An isoleucine projects from a helix of the target, a toxin from Actinomycetes, and both helices of a 68-residue minibinder close around it. Neighbouring methionines extend this nonpolar patch, and lysines stand at its edges.

Target sequence, possibly a single domain of the toxin: MAKVKDSIDVNQSPEDAWAHVLDLSRYGEWLTLHDGWRSELPSPDEIQKGTKVSSVIAAKNAKLRFDWVVDEFDPARRVDLKGDGKGGVTVTLTLTVEPAKSGSKVGLEVNLTGSPMMSLIIRSTAKILKGEINQSLKNFRDLYSRP

Starting binder: SKEELERLYAEFMRKLRRRMRRARRRGADDEKARREIEEARDEAEAMSALLELVLEEEEEEEEEEEEQ

The two are predicted to dock like this:
Amino acid sequence: MAKVKDSIDVNQSPEDAWAHVLDLSRYGEWLTLHDGWRSELPSPDEIQKGTKVSSVIAAKNAKLRFDWVVDEFDPARRVDLKGDGKGGVTVTLTLTVEPAKSGSKVGLEVNLTGSPMMSLIIRSTAKILKGEINQSLKNFRDLYSRP
Amino acid sequence: SKEELERLYAEFMRKLRRRMRRARRRGADDEKARREIEEARDEAEAMSALLELVLEEEEEEEEEEEEQ
């Protein structure tokens, strides 16, 4: 398993940052690994535990499709997306928003798992994932928090 | 290292090919056998994608500087 997380301060209220987290239609503008949605997207108001979406995650020439379900949903605080990919690869994507002095602290956690035979390769992705998460959070800040 | 990852991939593929051969012995019309073959192919594709990603990153690191 590879479990990586990071967070970033943004100059948005927790309410505004949360609205941006729920705007799935703009994920391609900030989430570096995102290679598009492959299903219809719910409006932000429709998102709840059990909501399903599909996407492709890509890096370089490697692409994996994931079927996501919202596994945990704590409005204005946290959403967990559990994604099942082919070949027994599973990803949990966790997004959080907390109040902070600058406005909000937005967190992103990725947990990548697979079969026991994939474990060394999956662990070897941890540094790559950490870099992608860090850049994605910077993109999120720049996309929404810039004057 | 690149060499360790290539050896792991080769061992992984050997095990997958054995699984597919065992499933094929049960017959092409066996639903369980068909699912097992499809699952093995999916595992091979996922492993190949992850290996390619990790190997490309290691090549980039060697060109710049080694990690501390």

The isoleucine is the target's Ile121, met by the binder's Leu5, Leu8, Met47 and Leu50. All structures and all gains or losses in binding are computed, and none has been checked by experiment. Each candidate carries mutations in the binder and is compared with the template, the best design so far.

## Candidate 1

L53W with E61Q has a neutral predicted effect. The binder's Leu53 rests on the target's Ala59 and Ile128, and tryptophan also reaches Leu33, Thr125 and Leu129. Gln61 loses a faint contact with the target's Lys127. There is room for a large ring, but the pair brings no advantage and the template stays.

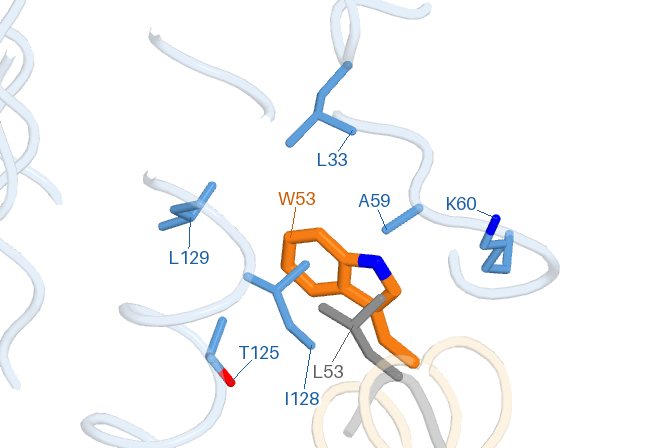
L53W near the target's Leu33, Ala59, Thr125, Ile128 and Leu129, with the old side chain gray, the new one orange and target residues blue. Each close-up shows one of several predicted models, with close polar atoms joined by dashes; some don't hold up in repeat predictions, and the text doesn't count them.

## Candidate 2

K15H and E56T leave predicted binding about the same. Histidine lies against the target's Met117 as lysine did, and threonine takes over glutamate's contact with the target's Lys60. Neither contact appears to need the original charge.

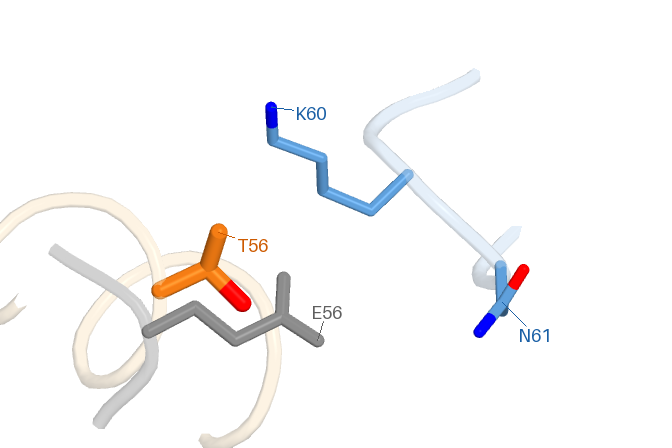
E56T beside the target's Lys60 and Asn61.

## Candidate 3

For L51P with E57A, the predicted effect is negative, and no reliable pose emerges. In the template, Leu51 grazes the target's Ile121 and Glu57 leans on its Ile128. Proline may distort the second helix while alanine shortens a contacting side chain, but their shares cannot be separated.

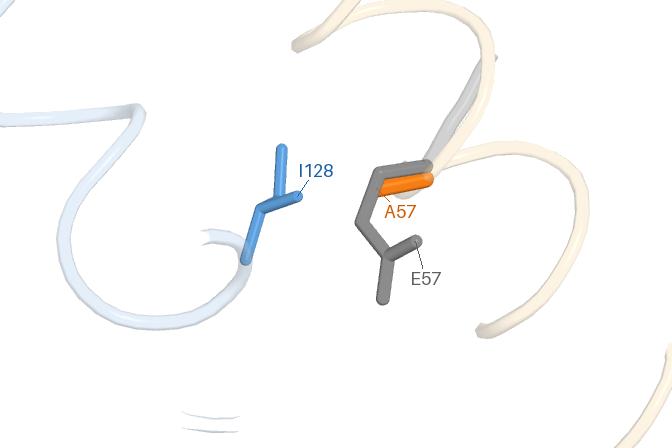
E57A near the target's Ile128, with the candidate laid onto the template's pose.

## Candidate 4

L8I, A46G and M47W are together predicted to be neutral. Trp47 keeps methionine's contacts with the target's Met118 and Ile121, adds Val89 and Ile122, and hydrogen-bonds to the Gly87 backbone. Ile8 trades the target's Ile121 for Met118, Gly46 sheds most of alanine's light contacts, and Leu50 leaves Ile121. Gains and losses may cancel.

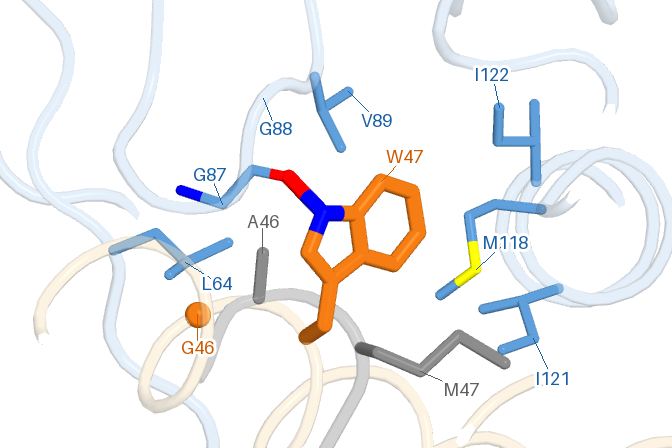
M47W and A46G among the target's Leu64, Gly87, Val89, Met118, Ile121 and Ile122.

## Candidate 5

A49N with E52K makes little predicted difference. Asn49 settles on the target's Leu64 and Lys52 on its Asn61, both only brushed before. Closer contact along this edge is not enough to displace the template.

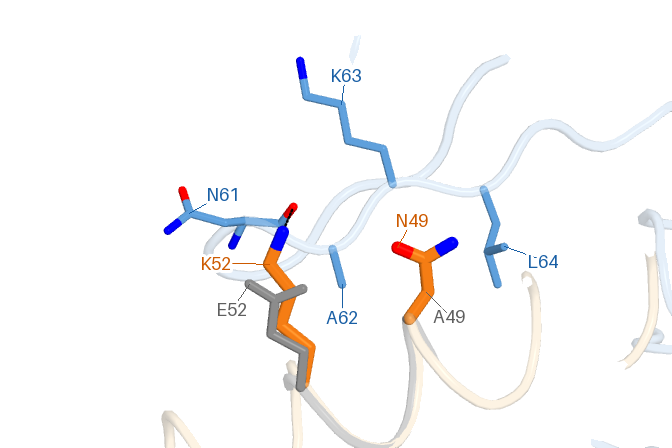
A49N and E52K along the target's Asn61, Ala62, Lys63 and Leu64.

## Candidate 6

D42S and L50N have a negative predicted effect, leaving the binder's placement uncertain. Asp42 had lain against the target's Lys86, and Leu50 against its Ile121. A polar amide in nonpolar surroundings is a plausible cost, though losing the acid near Lys86 may also matter.

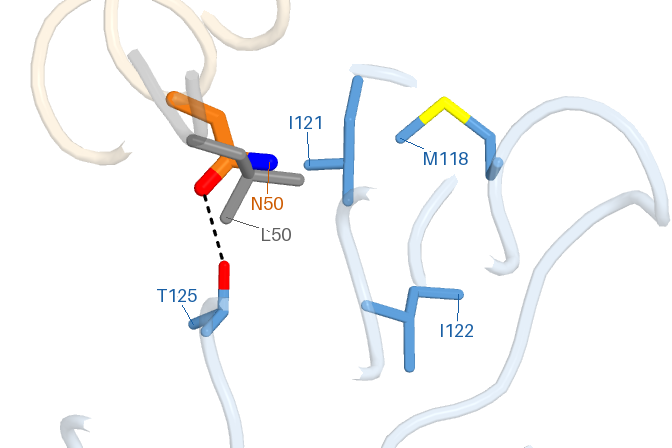
L50N facing the target's Met118, Ile121, Ile122 and Thr125.

## Candidate 7

With M47R, A49Y and E52Y, the predicted effect is negative and the complex cannot be modelled with confidence. Arginine puts a charge where methionine met the target's Met118 and Ile121, which may be unfavorable. The tyrosines also add bulk at lightly touching positions, so the cause remains open.

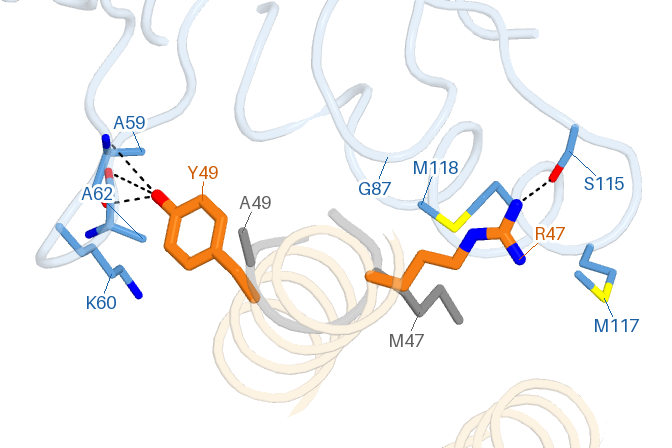
A49Y and M47R with the target's Ala59, Lys60, Ala62, Gly87, Met117 and Met118.

## Candidate 8

A49P, L51Y and L53W produce no clear change in predicted binding. Pro49 sits more firmly than alanine on the target's Ala62 and Leu64, Tyr51 covers Ile121, and Trp53 again reaches Leu33 and Leu129. Meanwhile the binder's Met47 and Leu50 lose Ile121, so packing seems to be redistributed without being improved.

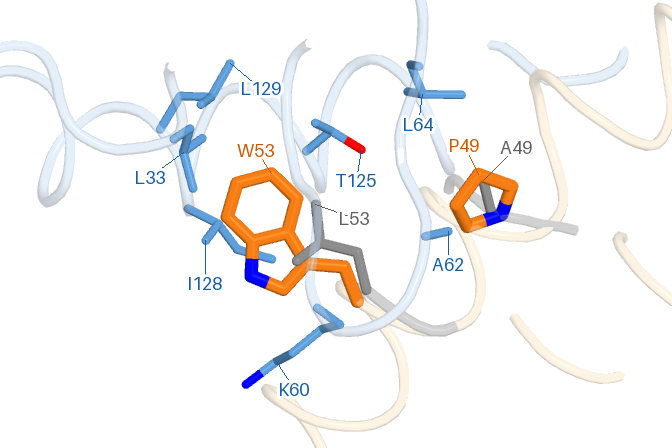
L53W and A49P near the target's Leu33, Ala62, Leu64, Thr125, Ile128 and Leu129.

## Candidate 9

The predicted effect of L5D, K15M and V54W is negative, with no dependable pose. Aspartate replaces a leucine that touched the target's Ile121, and methionine replaces the lysine on Met117. Tryptophan must fit where a small valine met the target's Ser124 and Thr125. Misplaced charge or crowding could each be responsible.

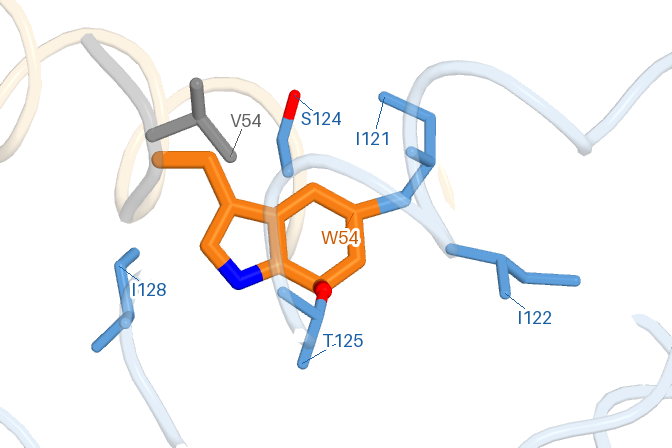
V54W against the target's Ile121, Ser124, Thr125 and Ile128.

## Candidate 10

E43D, E61D and E67M are negative in predicted effect, and the binding geometry becomes uncertain. Of the original residues, only Glu43 has firm contacts, with the target's Gly87 and Met118. Aspartate is shorter and less favorable in a helix, which might matter, but the mutation is not tested alone.

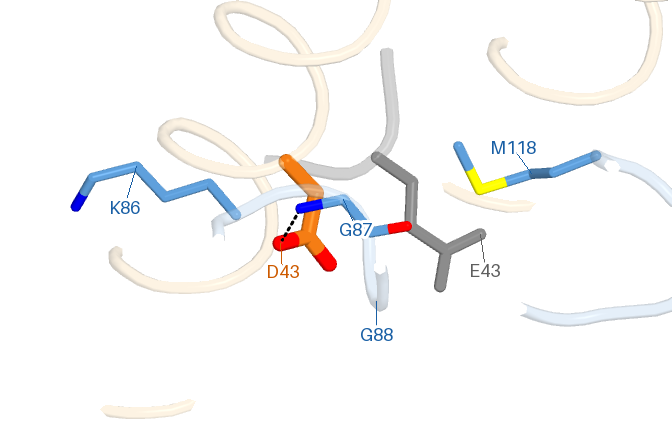
E43D beside the target's Lys86, Gly87, Gly88 and Met118.

## Candidate 11

E45D, L53P and E61G come out level with the template in prediction. Asp45 loses the salt bridge to the target's Lys86, and Pro53 only skims Ala59 and Ile128. The binder's Glu57 gains a salt bridge with Lys127, which Glu61 formerly grazed. This may compensate, or the lost contacts may contribute little.

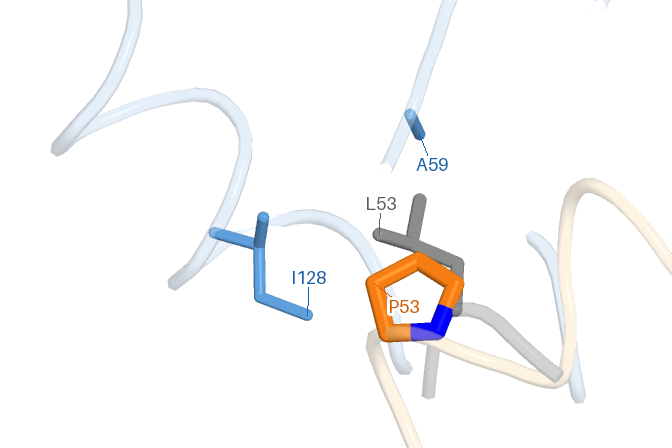
L53P opposite the target's Ala59 and Ile128.

## Candidate 12

For L50F with E61D, the predicted effect is neutral. Phenylalanine extends leucine's contact with the target's Ile121 to Leu64, Val89, Met118, Ile122 and Thr125. Asp61 has no lasting partner, and the binder's Glu60 loses its salt bridge to the target's Lys60. The pocket accepts an aromatic ring, without a net gain here.

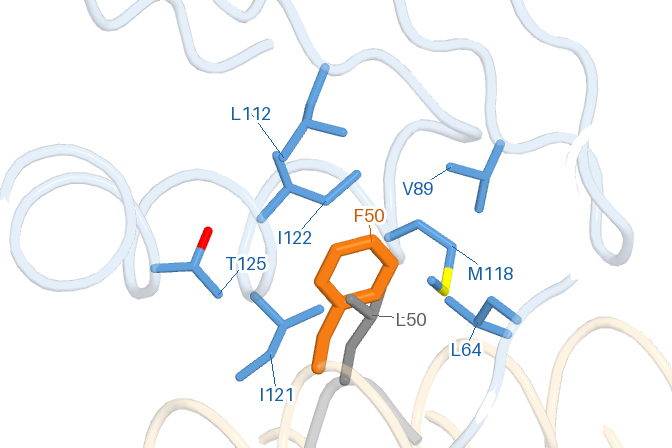
L50F among the target's Leu64, Val89, Met118, Ile121, Ile122 and Thr125.

## Candidate 13

K15R and E45R give a negative predicted effect and no trustworthy pose. The first preserves the charge beside the target's Met117, while the second reverses the charge that paired with its Lys86. Since candidate 11 tolerates losing that salt bridge, repulsion is a likelier explanation than the loss alone.

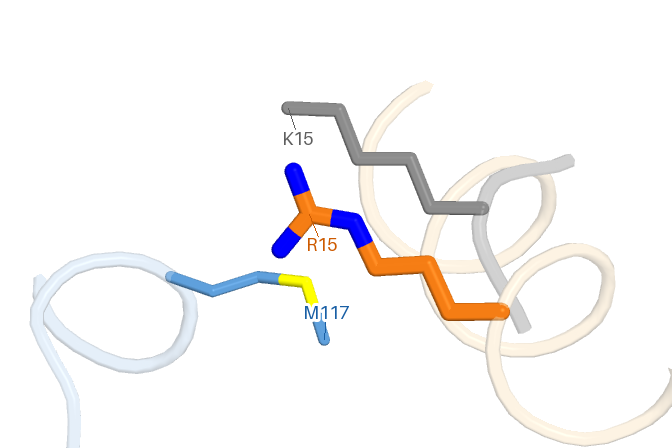
K15R next to the target's Met117.

## Candidate 14

A49Q with E67R has a positive predicted effect. Where alanine only brushed the target's Ala62 and Leu64, glutamine packs against both and hydrogen-bonds to the Lys63 backbone. The binder's Leu53 gains Ala62, while Leu50 leaves Ile121.

Glutamine's length probably lets it reach a strand backbone that asparagine, in candidate 5, does not bond to. Position 67 has no steady contact before or after, though an effect of its charge cannot be excluded. Both mutations enter the template.

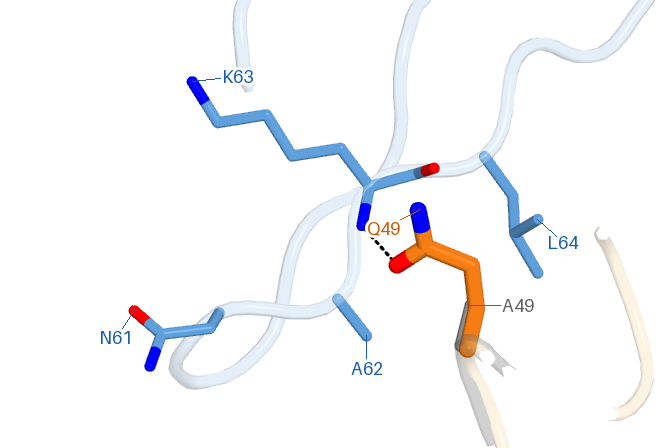
A49Q alongside the target's Asn61, Ala62, Lys63 and Leu64.

## Candidate 15

E43L and E57F are predicted to be neutral against the new template. Leu43 adds the target's Met118 to the Gly87 contact. Phe57 keeps Ile128 and reaches Leu33, Ala59 and Glu132, but gives up glutamate's salt bridge with Lys60. The broader packing may merely repay that loss, and neither mutation is kept.

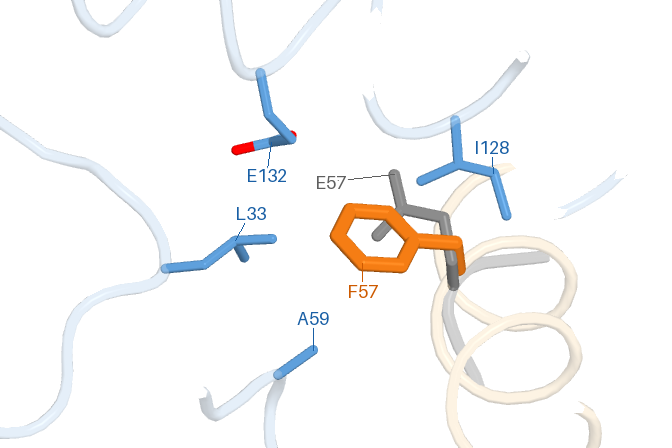
E57F near the target's Leu33, Ala59, Ile128 and Glu132, with the old binder laid onto the new pose.

## Candidate 16

The predicted effect of E4A, L5V and L8E is strongly positive. Leu8 simply packed against the target's Leu120 and Ile121. Glu8 lies along Met117, Met118 and Leu120 and hydrogen-bonds to the backbone of Ser119, Leu120 and Ile121.

These last residues begin a target helix. The first turn of a helix has unpaired backbone NH groups and a partial positive charge, both well suited to a carboxylate. Such capping probably explains the gain, although no candidate isolates it. Val5 keeps leucine's contacts with Leu120 and Ile121, and position 4 still only grazes Leu120. All three mutations are carried forward.

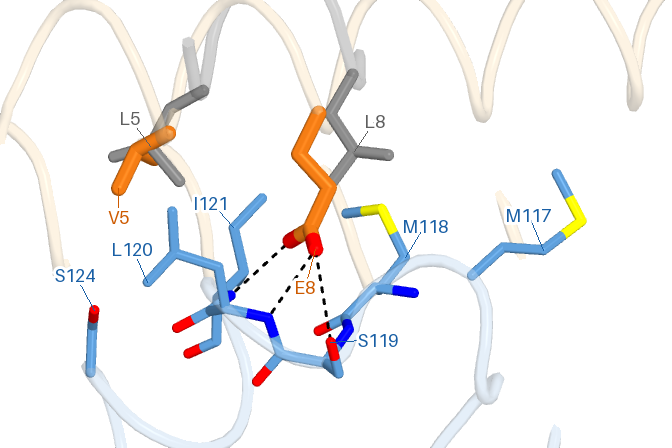
L8E and L5V at the target's Met117, Met118, Ser119, Leu120 and Ile121.

## Candidate 17

K15H, L51Q and E52R have a positive predicted effect and join the template. His15 remains on the target's Met117, Gln51 remains on its Ile121, and position 52 has no steady partner either way. The binder's Glu56 stops packing on Lys60. These contacts do not explain the gain, and K15H was earlier part of a neutral pair.

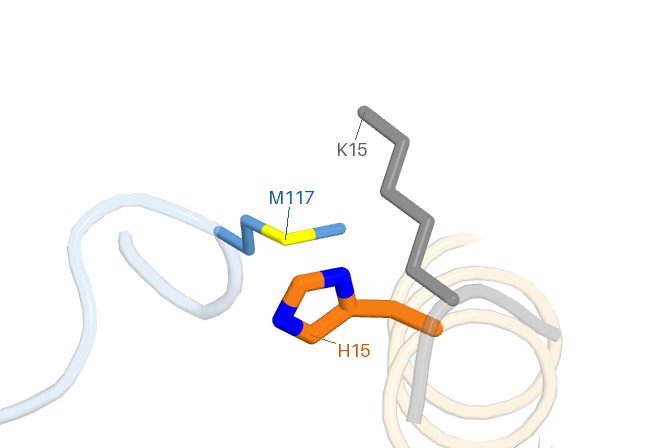
K15H beside the target's Met117.

## What the target asks of a binder

Candidate 17 is the best design overall, with a confidently modelled interface and far better predicted binding than the start. It carries E4A, L5V, L8E, K15H, A49Q, L51Q, E52R and E67R.

Final binder: SKEAVEREYAEFMRHLRRRMRRARRRGADDEKARREIEEARDEAEAMSQLQRLVLEEEEEEEEEEERQ

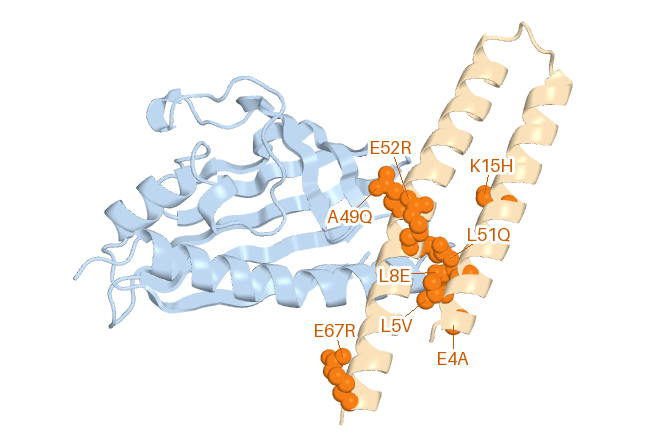
The final complex, with the target pale blue, the binder pale orange and side chains that differ from the start as orange spheres.

The predictions favor polar side chains that reach the target's exposed backbone: glutamate at binder position 8 for the helix beginning at Ser119, and glutamine at 49 for the strand at Lys63. Around them, the binder's Val5, Phe12, His15, Met47 and Gln51 cover the patch formed by the target's Met117, Met118, Leu120 and Ile121. Leu53 meets the target's Ala59, Ala62 and Ile128, and the compact Val54 meets Ser124. At the rim, the binder's acidic Asp42, Glu57 and Glu60 face the target's Lys86 and Lys60.

Larger aromatic side chains at 47, 50, 53 and 57 fit, but the candidates carrying them show no predicted gain. The predictions argue against charge at 5 or 47, a polar residue at 50, proline at 51, bulk at 54 and a positive charge at 45, although each was tried only alongside other mutations.